Side-chain changes in a nanobody against an Mth938-like domain-containing protein

The starting design is a 124-residue nanobody modelled against an Mth938-like domain-containing protein from Alphaproteobacteria, with CDR3 and CDR1 supplying most of the interface. Every structure and every change in binding described here is a computational prediction, not a measurement. Residues are numbered sequentially along each chain, rather than by an antibody scheme.

Target sequence: MTTPTDKTLPMPDPSERQVIQSYGDGGFRVSNVRHDGAIIVTASRTVAWADAAVAALAPETMAEEIDVLVIGCGTRATFVTPAIRETFKRRGVALEVADTPAACRTYNILLSEGRRVAAALLPVP

Starting nanobody: QVQLVESGGGSVQAGGSLRLSCAASGSTFFIQIMAWFRQAPGKGREGVAVIDSDGKTYDAVKGRFTISQDNAKNTLYLQMNSLKPEDTAMYYCAASLGAPISGDWLDEDLYDYWGQGTQVTVSS

Predicted structure:
């Protein structure tokens, strides 16, 4: 008899954290689970990014305390307005904006360094 | 943080063999792919072989070089057989914390961490 492990528990050990393993084909593999479409990833959970729009991001969307949000803009990085950056800055959150491949690696790098990081990712082919 | 240290380089006659090792330490749980690259004098750095966490491999040197790893020891290997003078280069171990599902895994821009290199010299 096996007991399921709940990976949505807050602030898991590093080995239990959500790690973005791969990207492409319109989705992501996160901690051995395939996710199609746009996602939001925190150390404790991965969920669908319903609006899939950078303009709709707010600190409340992350549902946990972070210091850095990495934004993966798809096949190429796009501009994030000063208004959006200021909204996150007021909550102490720096934004890192890149194309999605770079964003996936940046998220994992920051996570591996012990940073409180989340990622909002648009998919790539 | 990931640290990579290569060893096993040296000088060998053409037709000989060498086995390179790369010890990985630090946050190795986050590594998704590891690779060997090489750079000959006056040339750009090129991919030699790559292996993912599931053991799937790609190699650029048909049938002569074999990449492998020992997950228990966090060690990457490159078995180099039938060496030729054109294999003379500095060999680098590299690791990436994320990989495309498809595409060119031998693209050096995918790799976030690099070792210092180990020299391989193959004489005629």
């Amino acid at each position: 008899m096996t007991t399921p492990t709940d990976k949505t528990l807050p602030m898991p050990d590093p080995s239990e954290r959500q790690v973005i393993q791969s990207y492409g084909d319109g989705g992501f593999r996160v901690s051995n689970v395939r996710h199609d479409g746009a996602i939001i990833v925190t150390a404790s959970r991965t969920v669908a990014w319903a609006d899939a729009a950078v303009a709709a991001l707010a600190p409340e969307t992350m549902a946990e305390e972070i210091d850095v949000l990495v934004i993966g803009c798809g096949t190429r990085a796009t501009f994030v307005t000063p208004a959006i950056r200021e909204t996150f800055k007021r909550r102490g959150v720096a934004l890192e904006v890149a194309d999605t491949p770079a964003a996936c690696r940046t998220y994992n790098i920051l996570l591996s360094e012990g940073r409180r990081v989340a990622a909002a990712l648009l998919p790539v082919p | 943080q990931v640290q990579l240290v290569e060893s096993g380089g040296g000088s060998v006659q053409a037709g000989g063999s060498l086995r390179l090792s790369c010890a990985a330490s630090g946050s190795t749980f986050f590594i998704q792919i590891m690779a060997w690259f090489r750079q000959a004098p006056g040339k750009g750095r090129e991919g030699v072989a790559v292996i993912d966490s599931d053991g799937k491999t790609y190699d650029a040197v048909k049938g002569r070089f074999t990449i492998s790893q020992d997950n228990a020891k966090n060690t990457l290997y490159l078995q180099m057989n039938s060496l030729k003078p054109e294999d003379t280069a500095m060999y680098y171990c590299a690791a990436s914390l994320g990989a495309p599902i498809s595409g060119d895994w031998l693209d050096e821009d995918l790799y976030d961490y690099w070792g210092q290199g180990t020299q391989v010299t193959v004489s005629s």

In CDR3, A99 and I101 pair their backbones with the target strand carrying Q21 and Y23, and P100 lies between them against Y23. L97 meets the target's helical N108 and I109, while D112 forms a salt bridge with its R105. From CDR1, F30 rests on the target's V19, L111 and S112.

The first design carries P100->V in CDR3 and ranks far worse than the start. The proline lay against the target's Y23, whereas with valine the model finds no reliable placement for the nanobody. Proline restricts backbone rotation, so it may hold the loop in shape for strand pairing.

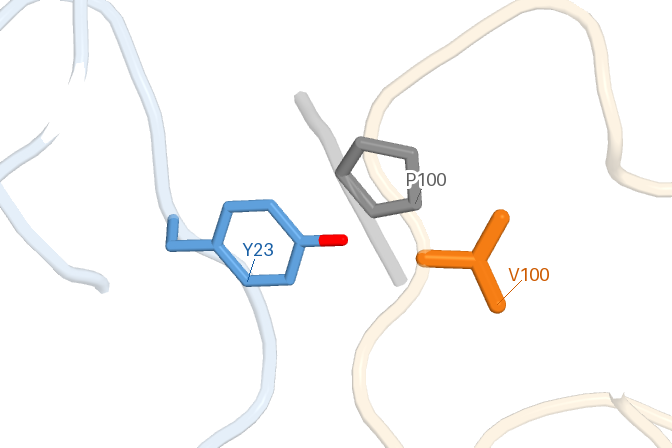
P100->V beside the target's Y23, with the old side chain in gray, the new one in orange and target residues in blue. The close-ups each come from a single predicted structure, whose polar contacts are dashed; the discussion ignores those that don't recur across predictions.

L97->F, also in CDR3, is predicted to be advantageous. Like leucine, phenylalanine touches the target's N108 and I109 and keeps a backbone hydrogen bond to N108. The partners are unchanged, but the broader ring plausibly covers this helical surface more fully. This becomes the best design so far, and later designs inherit F97.

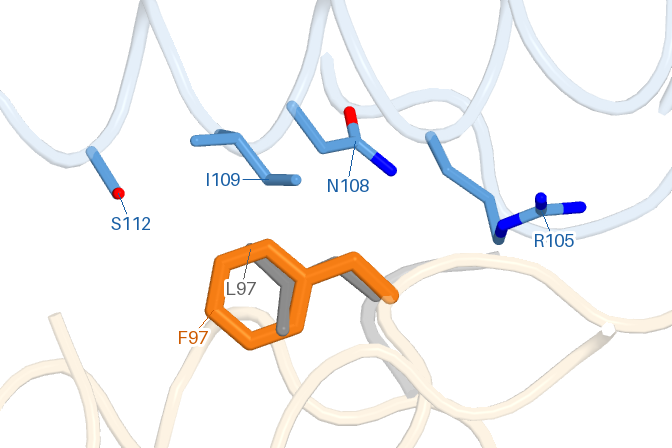
L97->F with the target's R105, N108, I109 and S112.

With D112->R, the design ranks far worse. The CDR3 aspartate paired with the target's R105 and touched I109, and the arginine variant has no dependable docking position. Replacing an attraction with two neighbouring positive charges is the likely cause, and aspartate stays.

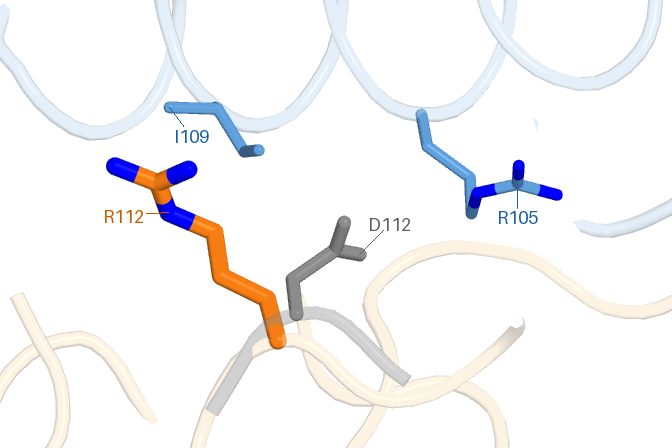
D112->R with the target's R105 and I109.

The mutation P100->S is predicted to be severely damaging. Serine lies against the target's S22 instead of Y23, and the backbone hydrogen bonds from A99 and I101 to the target strand disappear. New contacts, from A99 to the target's I20 and S22 and from F97 to its S112, do not compensate. A more flexible loop may pair poorly with the strand.

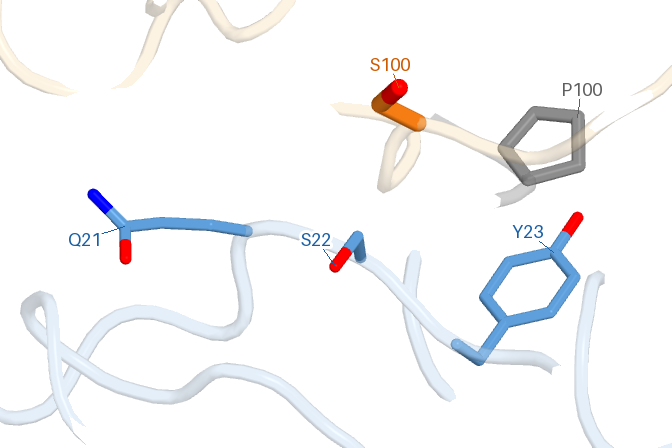
P100->S with the target's Q21, S22 and Y23.

In CDR1, F30->N ranks far below the best design so far. Phenylalanine covered the target's V19, L111 and S112, but asparagine leaves the binding arrangement uncertain. A small polar amide is probably a poor match for this largely nonpolar patch.

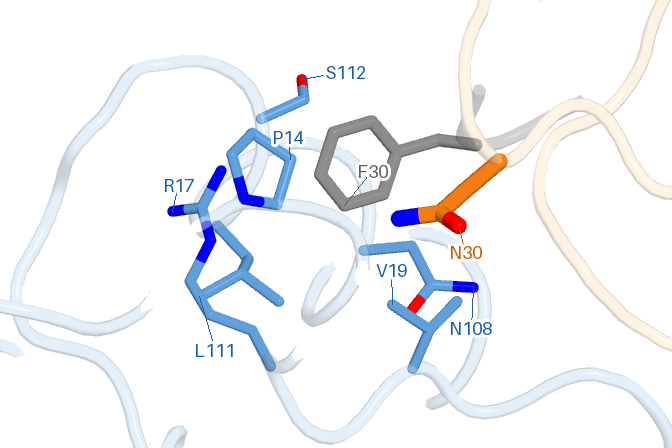
F30->N laid onto the earlier design's pose, with the target's P14, R17, V19, N108, L111 and S112.

At the same position, F30->V is predicted to be damaging. Valine touches the target's N108 and S112 but misses V19 and L111, and the nanobody shifts. Its F29 leaves the target's P14 and S15 for V19, while its S27 hydrogen-bonds to the backbone of the target's S112. Nonpolar character alone seems insufficient without the ring's reach, and F30 is retained.

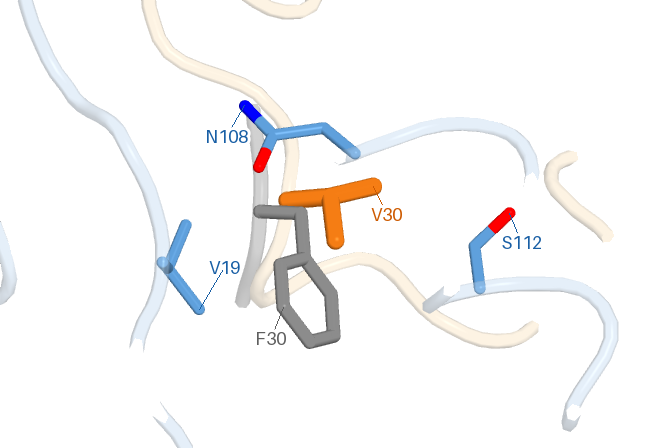
F30->V with the target's V19, N108 and S112, the old binder laid onto the new pose.

D109->T in CDR3 is predicted to be tolerated, leaving the ranking about level. Both residues only graze the target's R105, suggesting that this negative charge contributes little. The mutation is not carried forward.

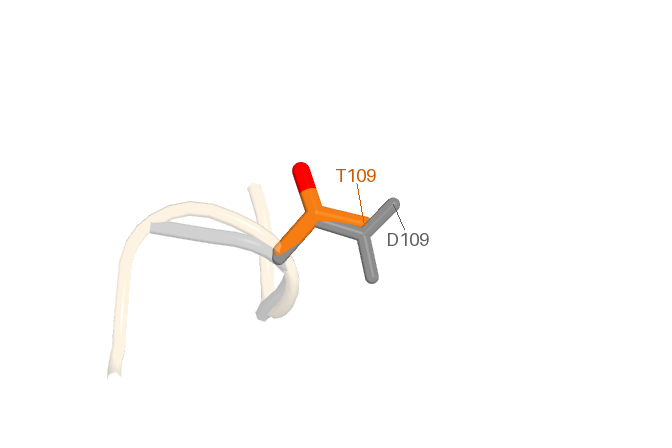
D109->T, with no target residue near enough to be drawn.

The next design combines F29->Y in CDR1 with S102->Y and D109->S in CDR3, and it ranks better. Position 29 gives up the target's P14 and S15 and finds no stable partner. Y102 rests against the target's D25, which serine hardly reached, and S109 makes a backbone hydrogen bond to the target's R105. Either new contact could help, but no mutation can be credited separately. All three enter the best design so far.

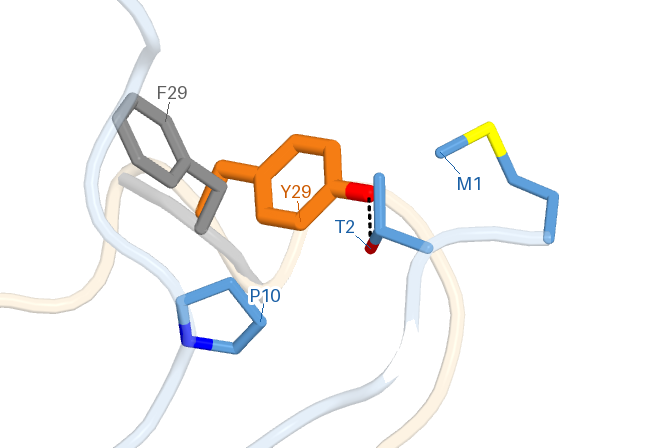
F29->Y with the target's M1, T2 and P10, the old binder laid onto the new pose.

S27->Y in CDR1 ranks worse. Serine only brushed the target's S112, whereas tyrosine presses against it and the nanobody moves. The ring may need more room than this edge offers, so serine remains.

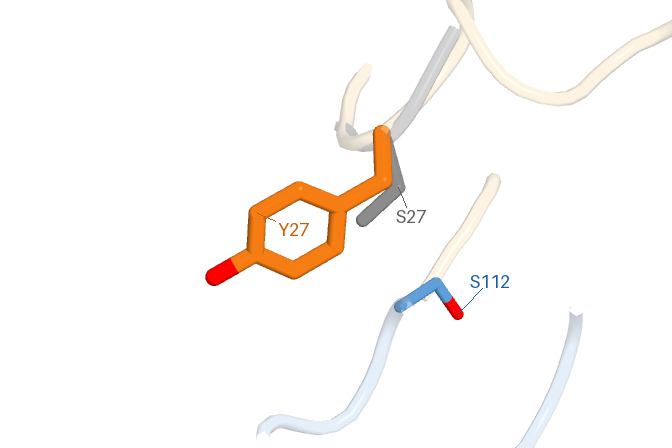
S27->Y with the target's S112.

For Y29->H, the prediction is essentially neutral. Tyrosine had no lasting contact, and histidine merely skims the target's P14 and R17, while neighbouring F30 picks up the target's N108. This CDR1 position appears peripheral, and Y29 is kept.

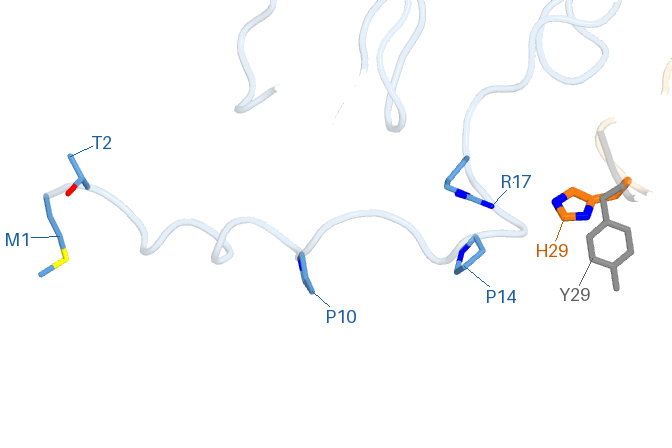
Y29->H with the target's M1, T2, P10, P14 and R17.

Together, the CDR3 mutations S96->A, L110->I and D112->N are predicted to be strongly damaging. Position 96 loses its faint contact with the target's R105, while I110 keeps the backbone hydrogen bond to that arginine and also lies against it. N112 still touches the target's I109 but cannot form the salt bridge. The nanobody's S109 also loses its bond to R105, and its Y113 leaves I109. The missing charge is a likely contributor, in line with D112->R, although this design does not isolate it.

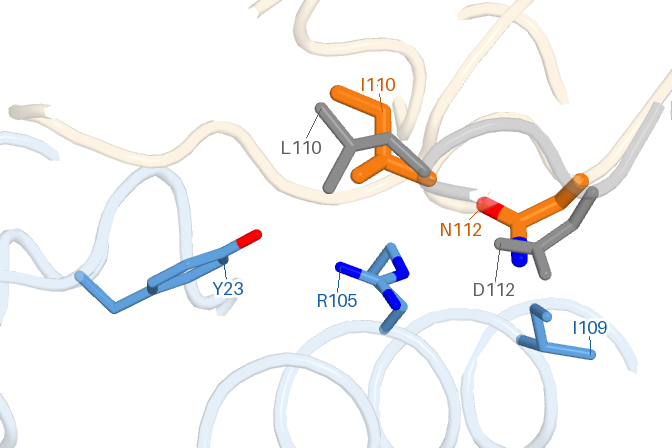
D112->N and L110->I with the target's Y23, R105 and I109.

S53->H in CDR2 leaves the ranking much as it was. Neither side chain engages the target consistently, which fits the lack of effect, and the mutation is not kept.

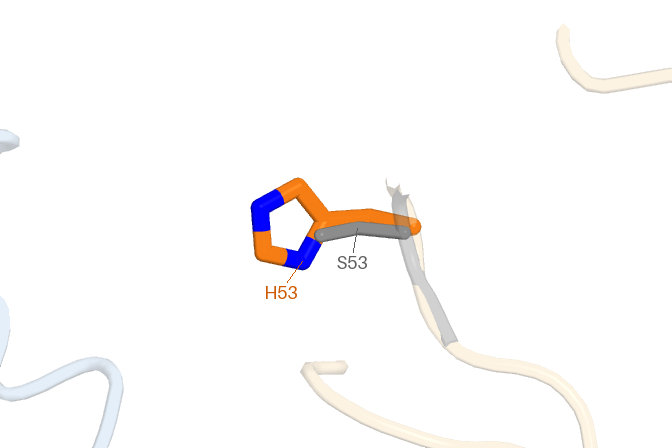
S53->H, with no target residue within drawing range.

A design with P100->F ranks far worse. Despite its size, phenylalanine scarcely reaches the target's Y23, and A99 and I101 again lose their strand pairing. In the shifted complex, Y29 reaches the target's R17 and V19, and F30 its P14. Branched, small polar and aromatic replacements have all fared badly here, which points to the backbone constraint of proline as the important property.

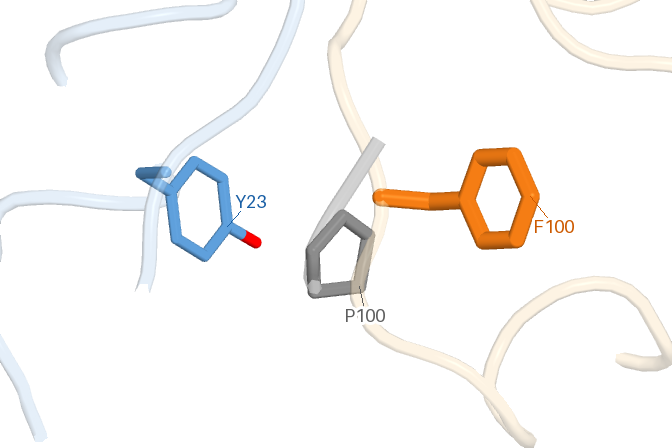
P100->F with the target's Y23.

L110->F in CDR3 is predicted to be damaging. Leucine's backbone hydrogen bond to the target's R105 gives way to glancing contacts with the target's Y23, P101 and R105. A salt bridge appears between the nanobody's D54 and the target's R29 but does not offset the change. The ring may displace the backbone from the arginine, and leucine is retained.

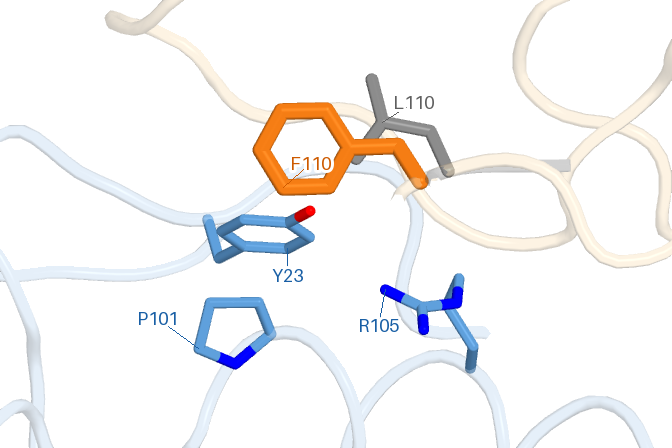
L110->F with the target's Y23, P101 and R105.

Making T28->L, F30->Y and I31->N together in CDR1 gives a design that ranks far worse. The nanobody docks differently, and Y30 holds none of phenylalanine's contacts with the target's V19, L111 and S112. Position 28 stays detached, and the previously detached position 31 just grazes the target's Y23. Losing the F30 patch would fit the earlier results, but the added hydroxyl cannot be singled out.

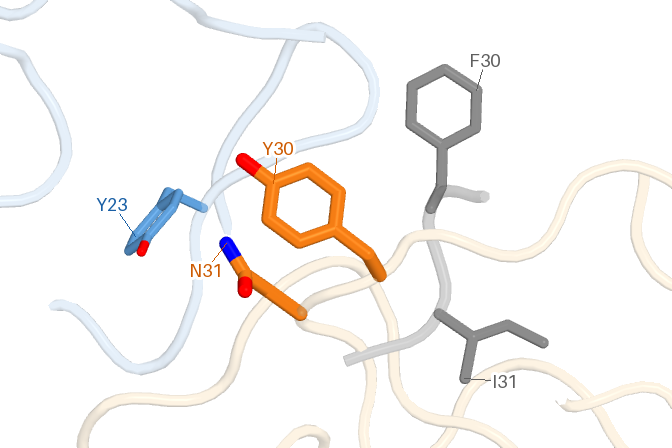
F30->Y and I31->N with the target's Y23, the old binder laid onto the new pose.

I33->L in CDR1 is predicted to be advantageous and is adopted into the best design so far. Neither isomer makes a persistent contact with the target, so the contacts do not explain the gain. An effect on the nanobody's own loop packing is possible.

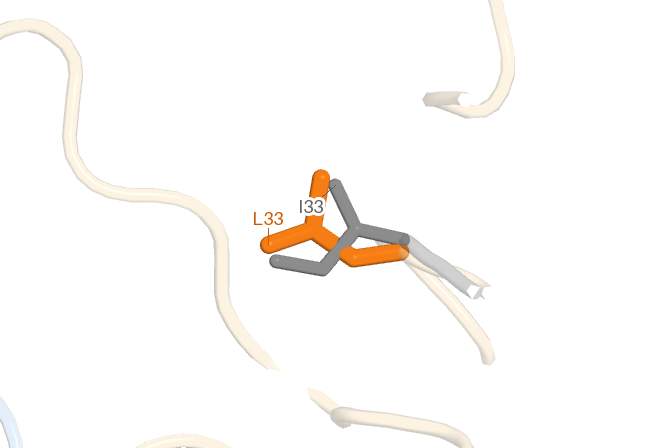
I33->L, with no target residue close enough to appear.

In CDR2, Y58->T is predicted to be tolerated, with no clear gain or loss. Neither residue has a steady partner on the target, and tyrosine stays.

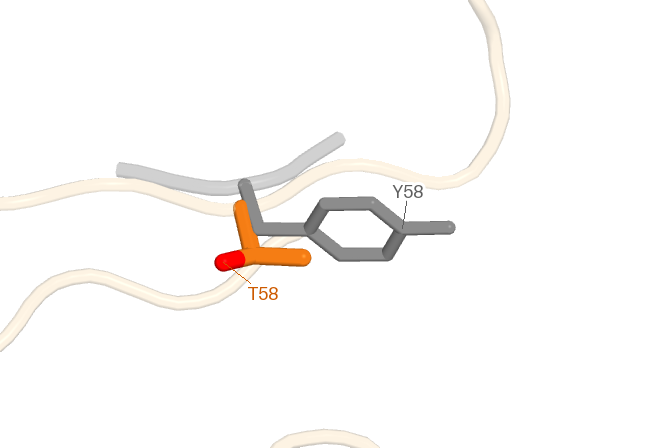
Y58->T, with no target residue near enough to be shown.

The best design overall carries F29->Y, I33->L, L97->F, S102->Y and D109->S. It ranks far better than the start, and its interface is predicted with confidence.

Final nanobody: QVQLVESGGGSVQAGGSLRLSCAASGSTYFIQLMAWFRQAPGKGREGVAVIDSDGKTYDAVKGRFTISQDNAKNTLYLQMNSLKPEDTAMYYCAASFGAPIYGDWLDESLYDYWGQGTQVTVSS

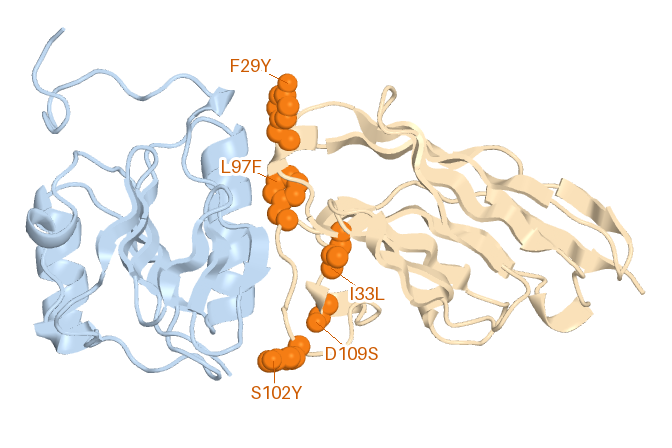
The whole final complex, with the target in pale blue, the nanobody in pale orange and side chains that differ from the start as orange spheres.

Against this target, the predictions favor a binder that keeps three anchors. One is the backbone pairing of A99 and I101 with the target's Q21 and Y23 strand, with proline at position 100. Another is a large nonpolar ring at position 30, where phenylalanine covers the target's V19, N108, L111 and S112. The third is a negative charge at position 112 facing the target's R105, supported by backbone hydrogen bonds from S109 and L110.

Around these anchors, the predictions favor phenylalanine at 97 against the target's N108 and I109, and leucine at 33 for reasons that remain unclear. Tyrosine at 102, against the target's D25, belongs to a favorable combination but is untested alone. Positions 29, 53, 58 and 109 accept the substitutions tried. The changes to avoid are replacing P100, making position 30 small or polar, reversing or probably just removing the charge at 112, and placing bulky rings at 27 or 110.